# A nanobody against a Phnomibacter alpha/beta hydrolase

The binder covers a surface near the C-terminus of an alpha/beta hydrolase from Phnomibacter, made up of a strand, the final helix and the adjoining loops. It is a nanobody of 122 residues, numbered sequentially along the chain, as is the target. All structures are computed, and each outcome comes from comparing how predicted interfaces score, with nothing measured.

Target sequence: MHPIEWTMPDAGETLPQYAARLAAQIQHPQPILLGVSFGGMLATEISRIMPVQQTIIISSCKCKQELPAWMRTAGKLRLHKIIPYWMVTQFSSLNKYIFDTQSKAEDPYIKQMMLKDTHHLFVKRAVNMILTWQAQTPAHNIMHIHGRADKLLLPKRVQANYWLNDAGHFMIWNRADEVSQYINAILDSLVKG

Starting nanobody: QVQLQESGGGLVQAGGSLRLSCAKSGRASSAVVTGWFRQAPGKEREFVAAINWVSGDTNYADSVKGRFTILRDKGMNTAYLQMNSLEPEDTAVYYCAAIYLDDTSGRDFDFWGQGTQVTVSS

At the start, the binder's CDR1 reaches target Tyr182, Asp188 and Val191. CDR2 touches Leu164, Asn165 and the early part of the helix (Glu178 to Tyr182), while CDR3 lies between the later part of the helix and Tyr162 on the strand. Each variant is made from the working design, the best so far, and compared with it.

## CDR3 beside the strand

L101S, in CDR3, is predicted to be advantageous. Leu101 packs against target Tyr162, Tyr182, Ala185 and Ile186, whereas serine only grazes Tyr162. Its neighbours gain, however: the binder's Tyr100 backbone hydrogen-bonds to Tyr162, and Asp102 rests against the same residue. Binder Arg27 adds a hydrogen bond to the Asp188 backbone, while Val54 loses touch with Leu164. Removing the leucine may let the loop settle better against the strand. Ser101 enters the working design.

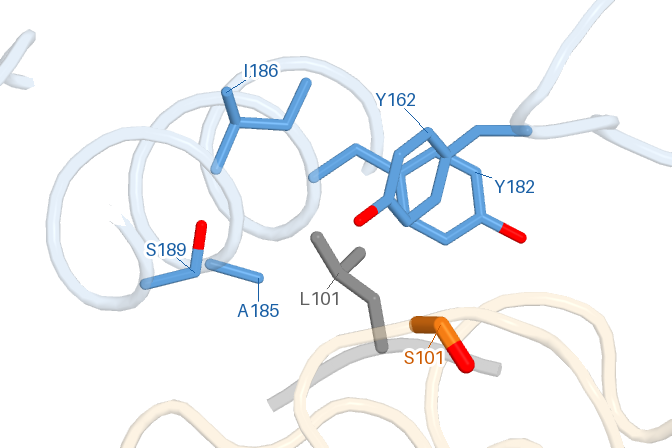
L101S near target Tyr162, Tyr182, Ala185 and Ile186, with the old side chain gray, the new one orange and target residues blue. Throughout, dashed lines are the polar contacts of just the one model drawn; the description keeps to bonds found in a majority of the models.

With D102W at the next position, the modelled interaction gets much weaker. Asp102 lies against target Tyr162 and hydrogen-bonds to the backbone of Trp163. The tryptophan variant has no reliable pose, plausibly because a bulky indole cannot replace a small hydrogen-bond acceptor at the strand's edge. Asp102 stays.

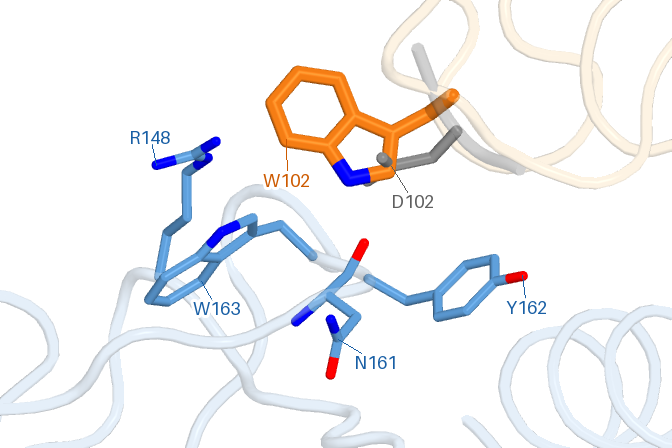
D102W laid onto the earlier design's pose, beside target Asn161, Tyr162 and Trp163.

## CDR2 and CDR3 between strand and helix

The variant combining S55N in CDR2 with F109Y in CDR3 is superior by the score. Ser55 only brushes target Trp163, Asn165 and Tyr182. The longer Asn55 hydrogen-bonds to the Trp163 backbone and to Tyr182, and its own backbone bonds to Asn165. Position 109 has no consistent target contact with either residue. The new bonds offer an explanation, but neither mutation is tested alone, and both are carried forward.

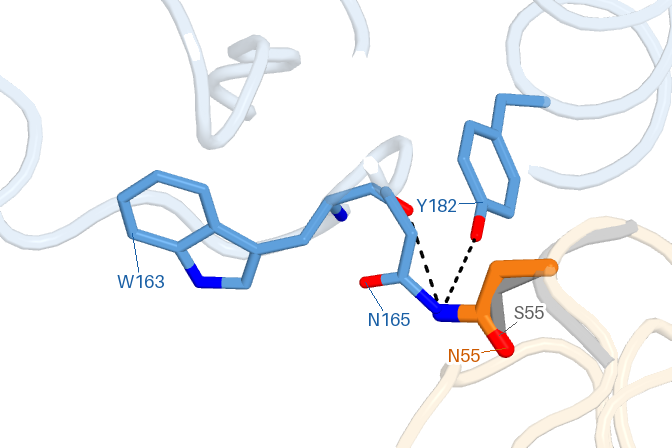
S55N with target Trp163, Asn165 and Tyr182.

Y100N, in CDR3, is predicted to be severely damaging. Tyr100 lies on target Ala185, Asp188 and Ser189 while its backbone bonds to Tyr162. With asparagine, the complex cannot be placed with confidence, which suggests that a small amide covers too little of the helix.

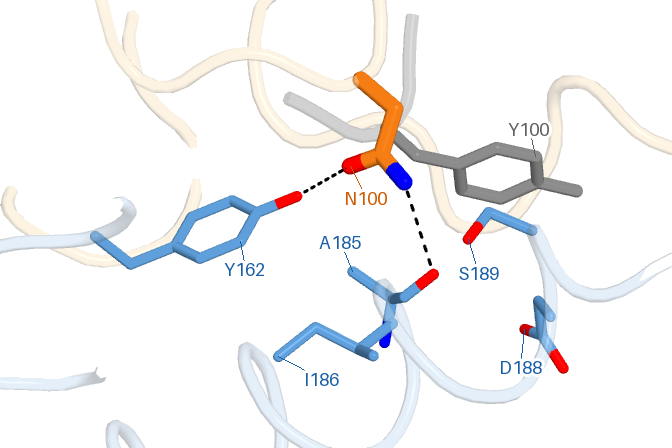
Y100N with target Tyr162, Ala185, Asp188 and Ser189.

Making S101K and D102F together in CDR3 gives a far inferior score. Ser101 has little contact to lose, while Asp102 provides the bond to the target's Trp163 backbone, which a phenyl ring cannot make. No dependable pose emerges, and this variant alone cannot separate the two mutations.

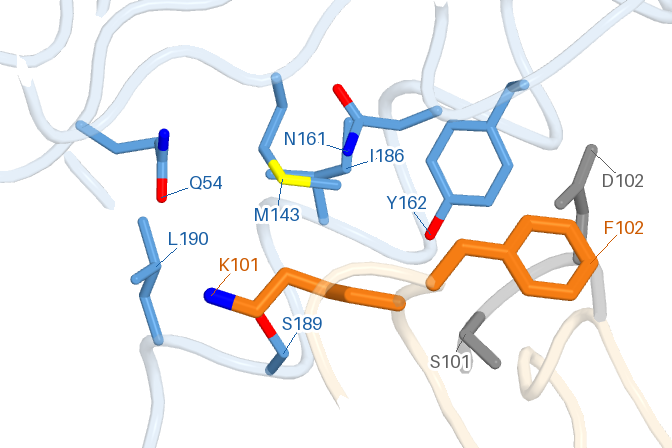
S101K and D102F with target residues including Met143, Asn161, Tyr162 and Ser189.

Y100I also makes the modelled interaction much weaker. The tyrosine's contacts with target Ala185, Asp188 and Ser189 give way to an uncertain pose. Hydrophobicity alone seems insufficient, since branched isoleucine lacks the broad, flat face of a ring. Tyr100 stays.

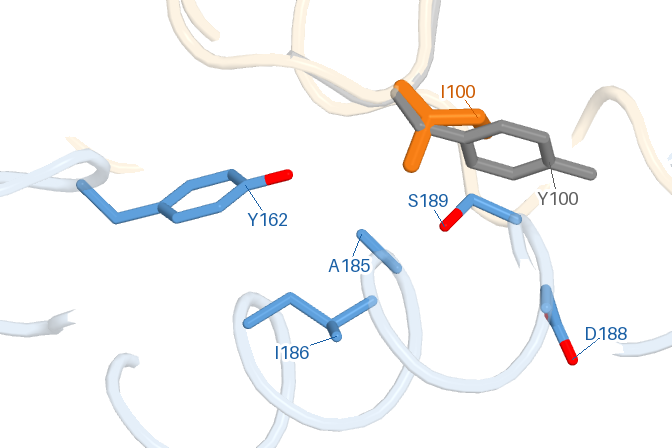
Y100I laid onto the earlier design's pose, near target Tyr162, Ala185, Asp188 and Ser189.

S101K on its own is predicted to be advantageous. Like serine, lysine makes only glancing contact with target Tyr162, so the contacts do not explain the gain. The result does point to D102F as the likely problem in the earlier pair. Lys101 joins the working design.

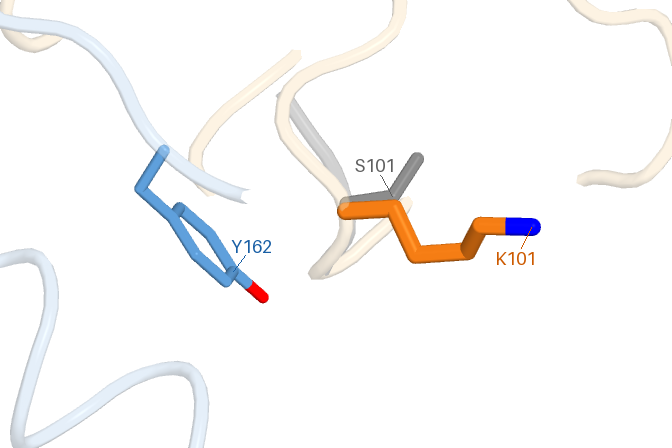
S101K beside target Tyr162.

## CDR3 at the strand's edge

The CDR3 pair I99E and D102E is inferior by the score. Neither isoleucine nor glutamate at position 99 touches the target consistently. Glu102 keeps the aspartate's contacts, adds packing against target Trp163 and hydrogen-bonds to Tyr182, while binder Arg27 loses contact with Gly193. The added contacts bring no net benefit, and the cost cannot be assigned to either mutation.

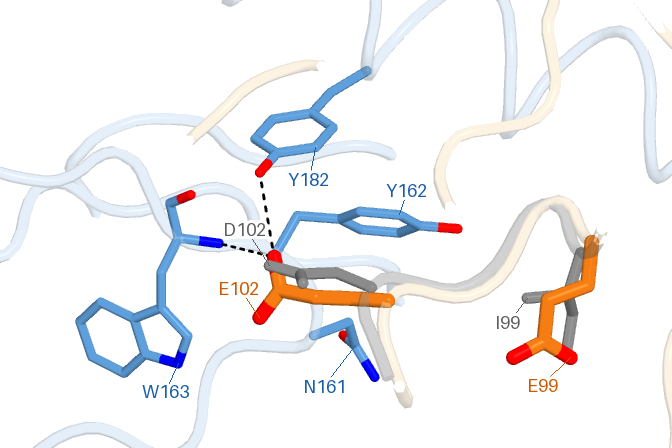
The I99E and D102E variant, with target Tyr162, Trp163 and Tyr182.

For D102L, the prediction is severe damage. Leucine is close to aspartate in shape and still rests on target Tyr162, but it cannot bond to the Trp163 backbone. Binder Lys101 picks up target Met143 and Ser189, and Arg27 again loses Gly193. The new packing apparently cannot replace the polar link to the strand.

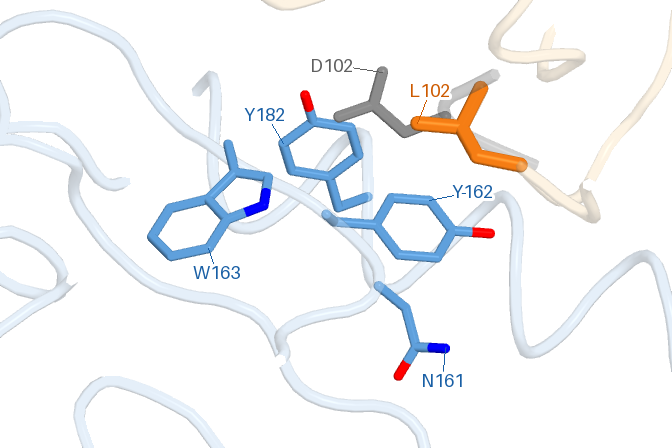
D102L with target Tyr162, Trp163 and Tyr182.

## CDR1 on the helix, CDR3 on the strand

The modelled interaction gets much weaker with V32F, in CDR1. Val32 sits against target Tyr182, and the phenylalanine variant finds no convincing pose. The space beside the helix may be too tight for a ring.

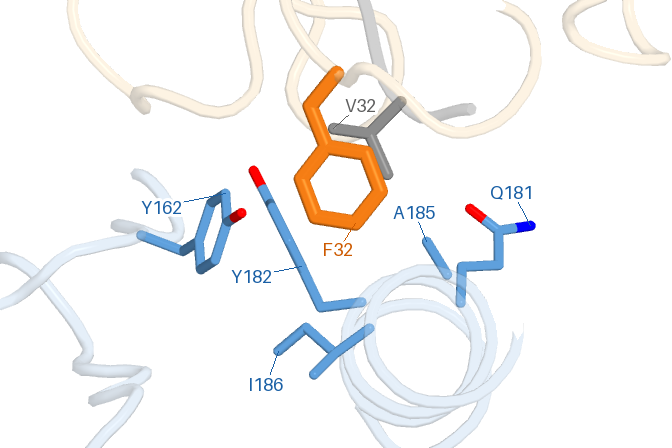
V32F with target Tyr162, Gln181, Tyr182 and Ala185.

D102E alone is far inferior by the score. This time glutamate keeps only the packing against target Tyr162 and loses the bond to the Trp163 backbone. The charge is unchanged, so the extra methylene probably makes the carboxylate harder to position. The contacts do not show why it fares less badly alongside I99E.

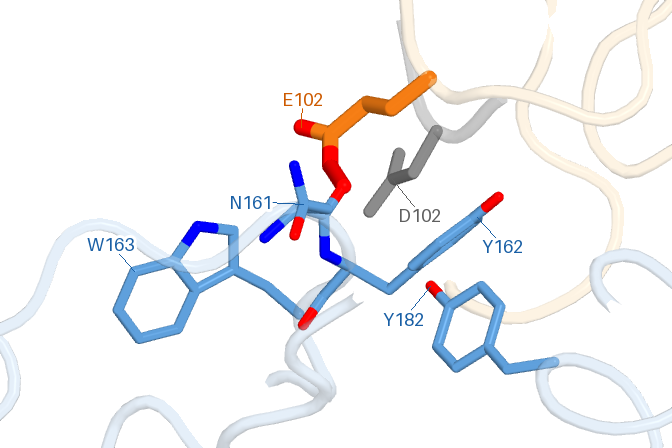
D102E with target Tyr162, Trp163 and Tyr182.

S30N, in CDR1, is predicted to be tolerated, leaving the score about level. Both residues touch and hydrogen-bond to target Asp188, and asparagine also reaches Asn184. Either small polar side chain seems adequate, and the working design keeps Ser30.

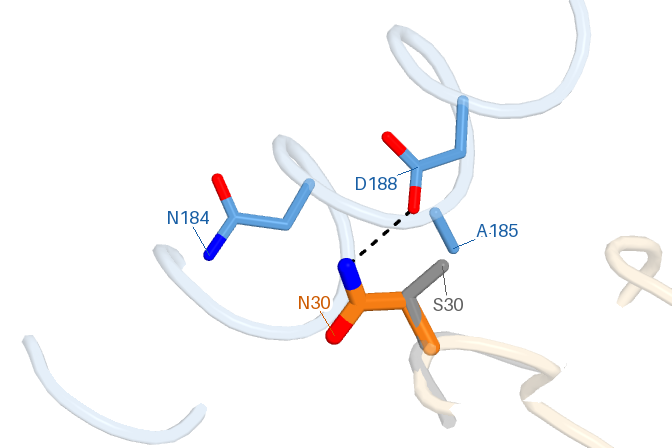
S30N with target Asn184, Ala185 and Asp188.

With Y100F and D102Q together in CDR3, the modelled interaction gets weaker. Phe100 reproduces the tyrosine's contacts, consistent with the ring doing the packing. Gln102 keeps those of the aspartate, adds packing on target Trp163 and bonds to Tyr182. Meanwhile binder Asn55 loses its own bond to Tyr182, and Val32 gains contact with Tyr162. Glutamine may compete with Asn55 for that partner, although neither mutation is isolated.

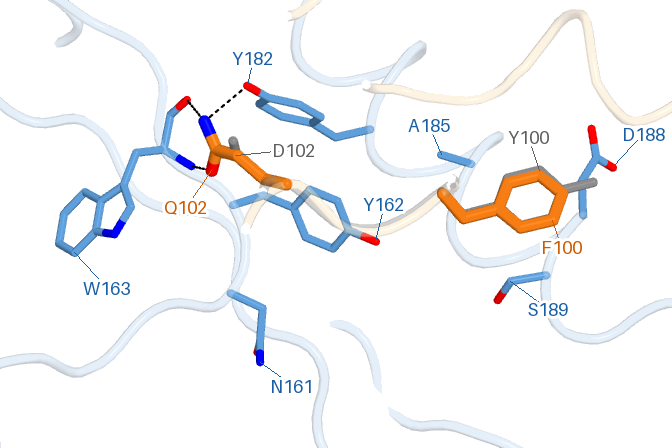
Y100F and D102Q with target Tyr162, Trp163, Tyr182, Ala185, Asp188 and Ser189.

D102V is predicted to be highly damaging. Valine stays against target Tyr162 but forfeits the bond to the Trp163 backbone, while binder Lys101 gains contact with Met143. As with leucine, nonpolar packing appears a poor substitute for that bond.

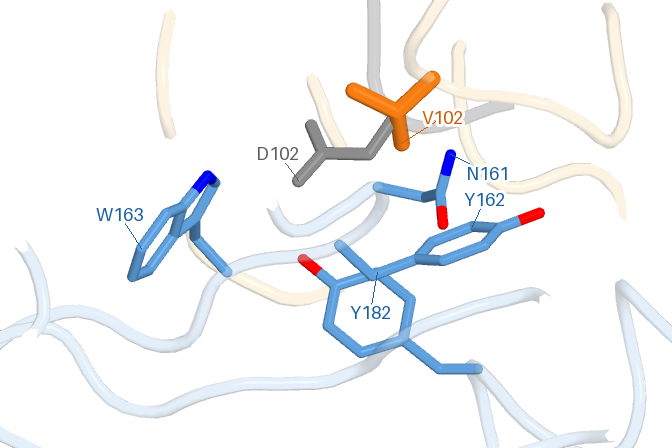
D102V with target Tyr162, Trp163 and Tyr182.

## CDR2 and the end of the strand

Pairing D57H in CDR2 with D102V gives a far inferior score. The two aspartates hydrogen-bond to target Asn165 and the Trp163 backbone, respectively, and replacing both leaves the pose unresolved. D102V is already very costly alone, so the effect of His57 remains uncertain.

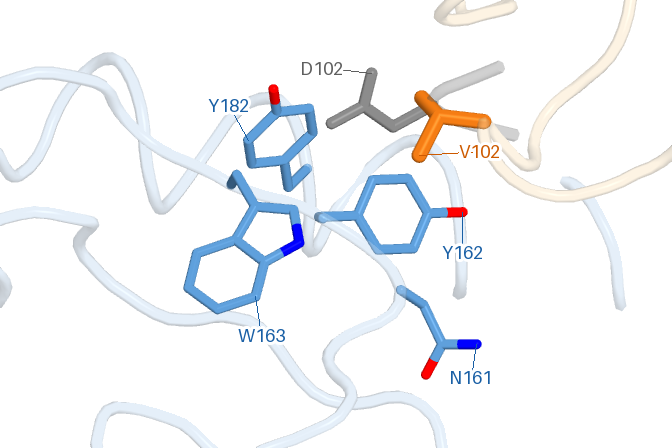
D102V in the paired variant, with target Tyr162, Trp163 and Tyr182.

N55G, in CDR2, leaves the modelled interaction about as strong as before. The asparagine's bond to the target's Trp163 backbone disappears, but the glycine backbone bonds to Asn165 and Tyr182. Binder Asp57 gains a salt bridge with target Arg148, and Arg27 loses Gly193. The loop seems able to compensate for the missing side chain. Asn55 is retained.

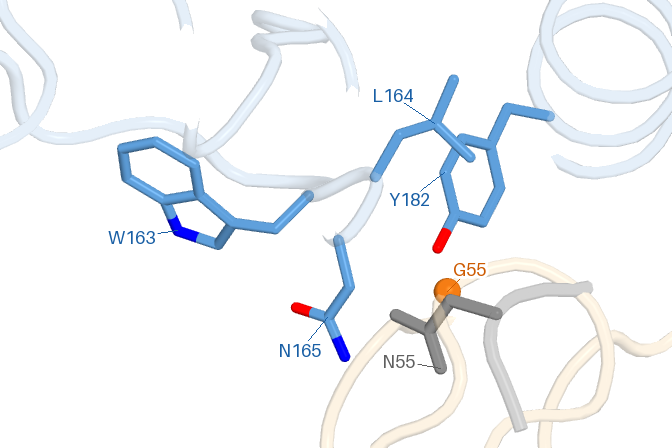
N55G with target Trp163, Asn165 and Tyr182.

## The resulting interface

The best design carries S55N, L101K (by way of serine) and F109Y. It is far superior to the start by the score, and its interface is predicted with confidence.

Final nanobody: QVQLQESGGGLVQAGGSLRLSCAKSGRASSAVVTGWFRQAPGKEREFVAAINWVNGDTNYADSVKGRFTILRDKGMNTAYLQMNSLEPEDTAVYYCAAIYKDDTSGRDYDFWGQGTQVTVSS

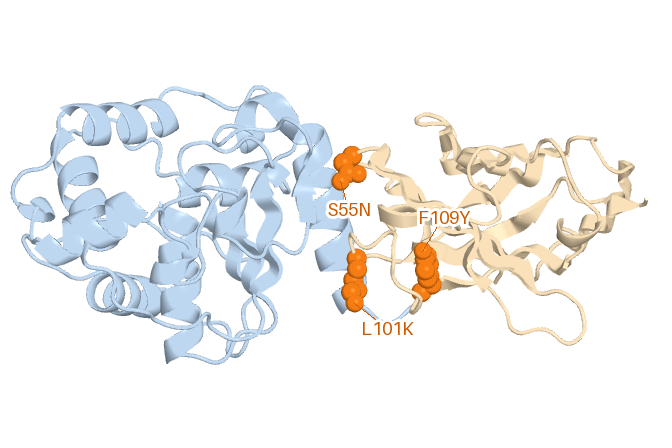
The final complex, with the target pale blue, the binder pale orange and side chains that differ from the start as orange spheres.

The predictions favor a binder that hydrogen-bonds to the target's strand while packing against its helix. The clearest preference is for aspartate at binder position 102, resting on Tyr162 and bonding to the Trp163 backbone. Every variant replacing it scores lower, even when it gains contacts. Position 100 appears to need an aromatic ring over Ala185, Asp188 and Ser189, with tyrosine the best supported. Position 101 does better with polar serine, and better still with lysine, than with leucine.

Around target Tyr182, compact Val32 is favored, and asparagine or glycine serves at position 55. Serine or asparagine at position 30 bonds to Asp188. Binder Arg27 at the target's C-terminal tail, Asn52 and Val54 on the helix, and Asp57 at Asn165 complete the interface, though none is varied alone. The changes to avoid, by these predictions, are nonpolar or longer side chains at 102, loss of the ring at 100, and a bulky ring at 32.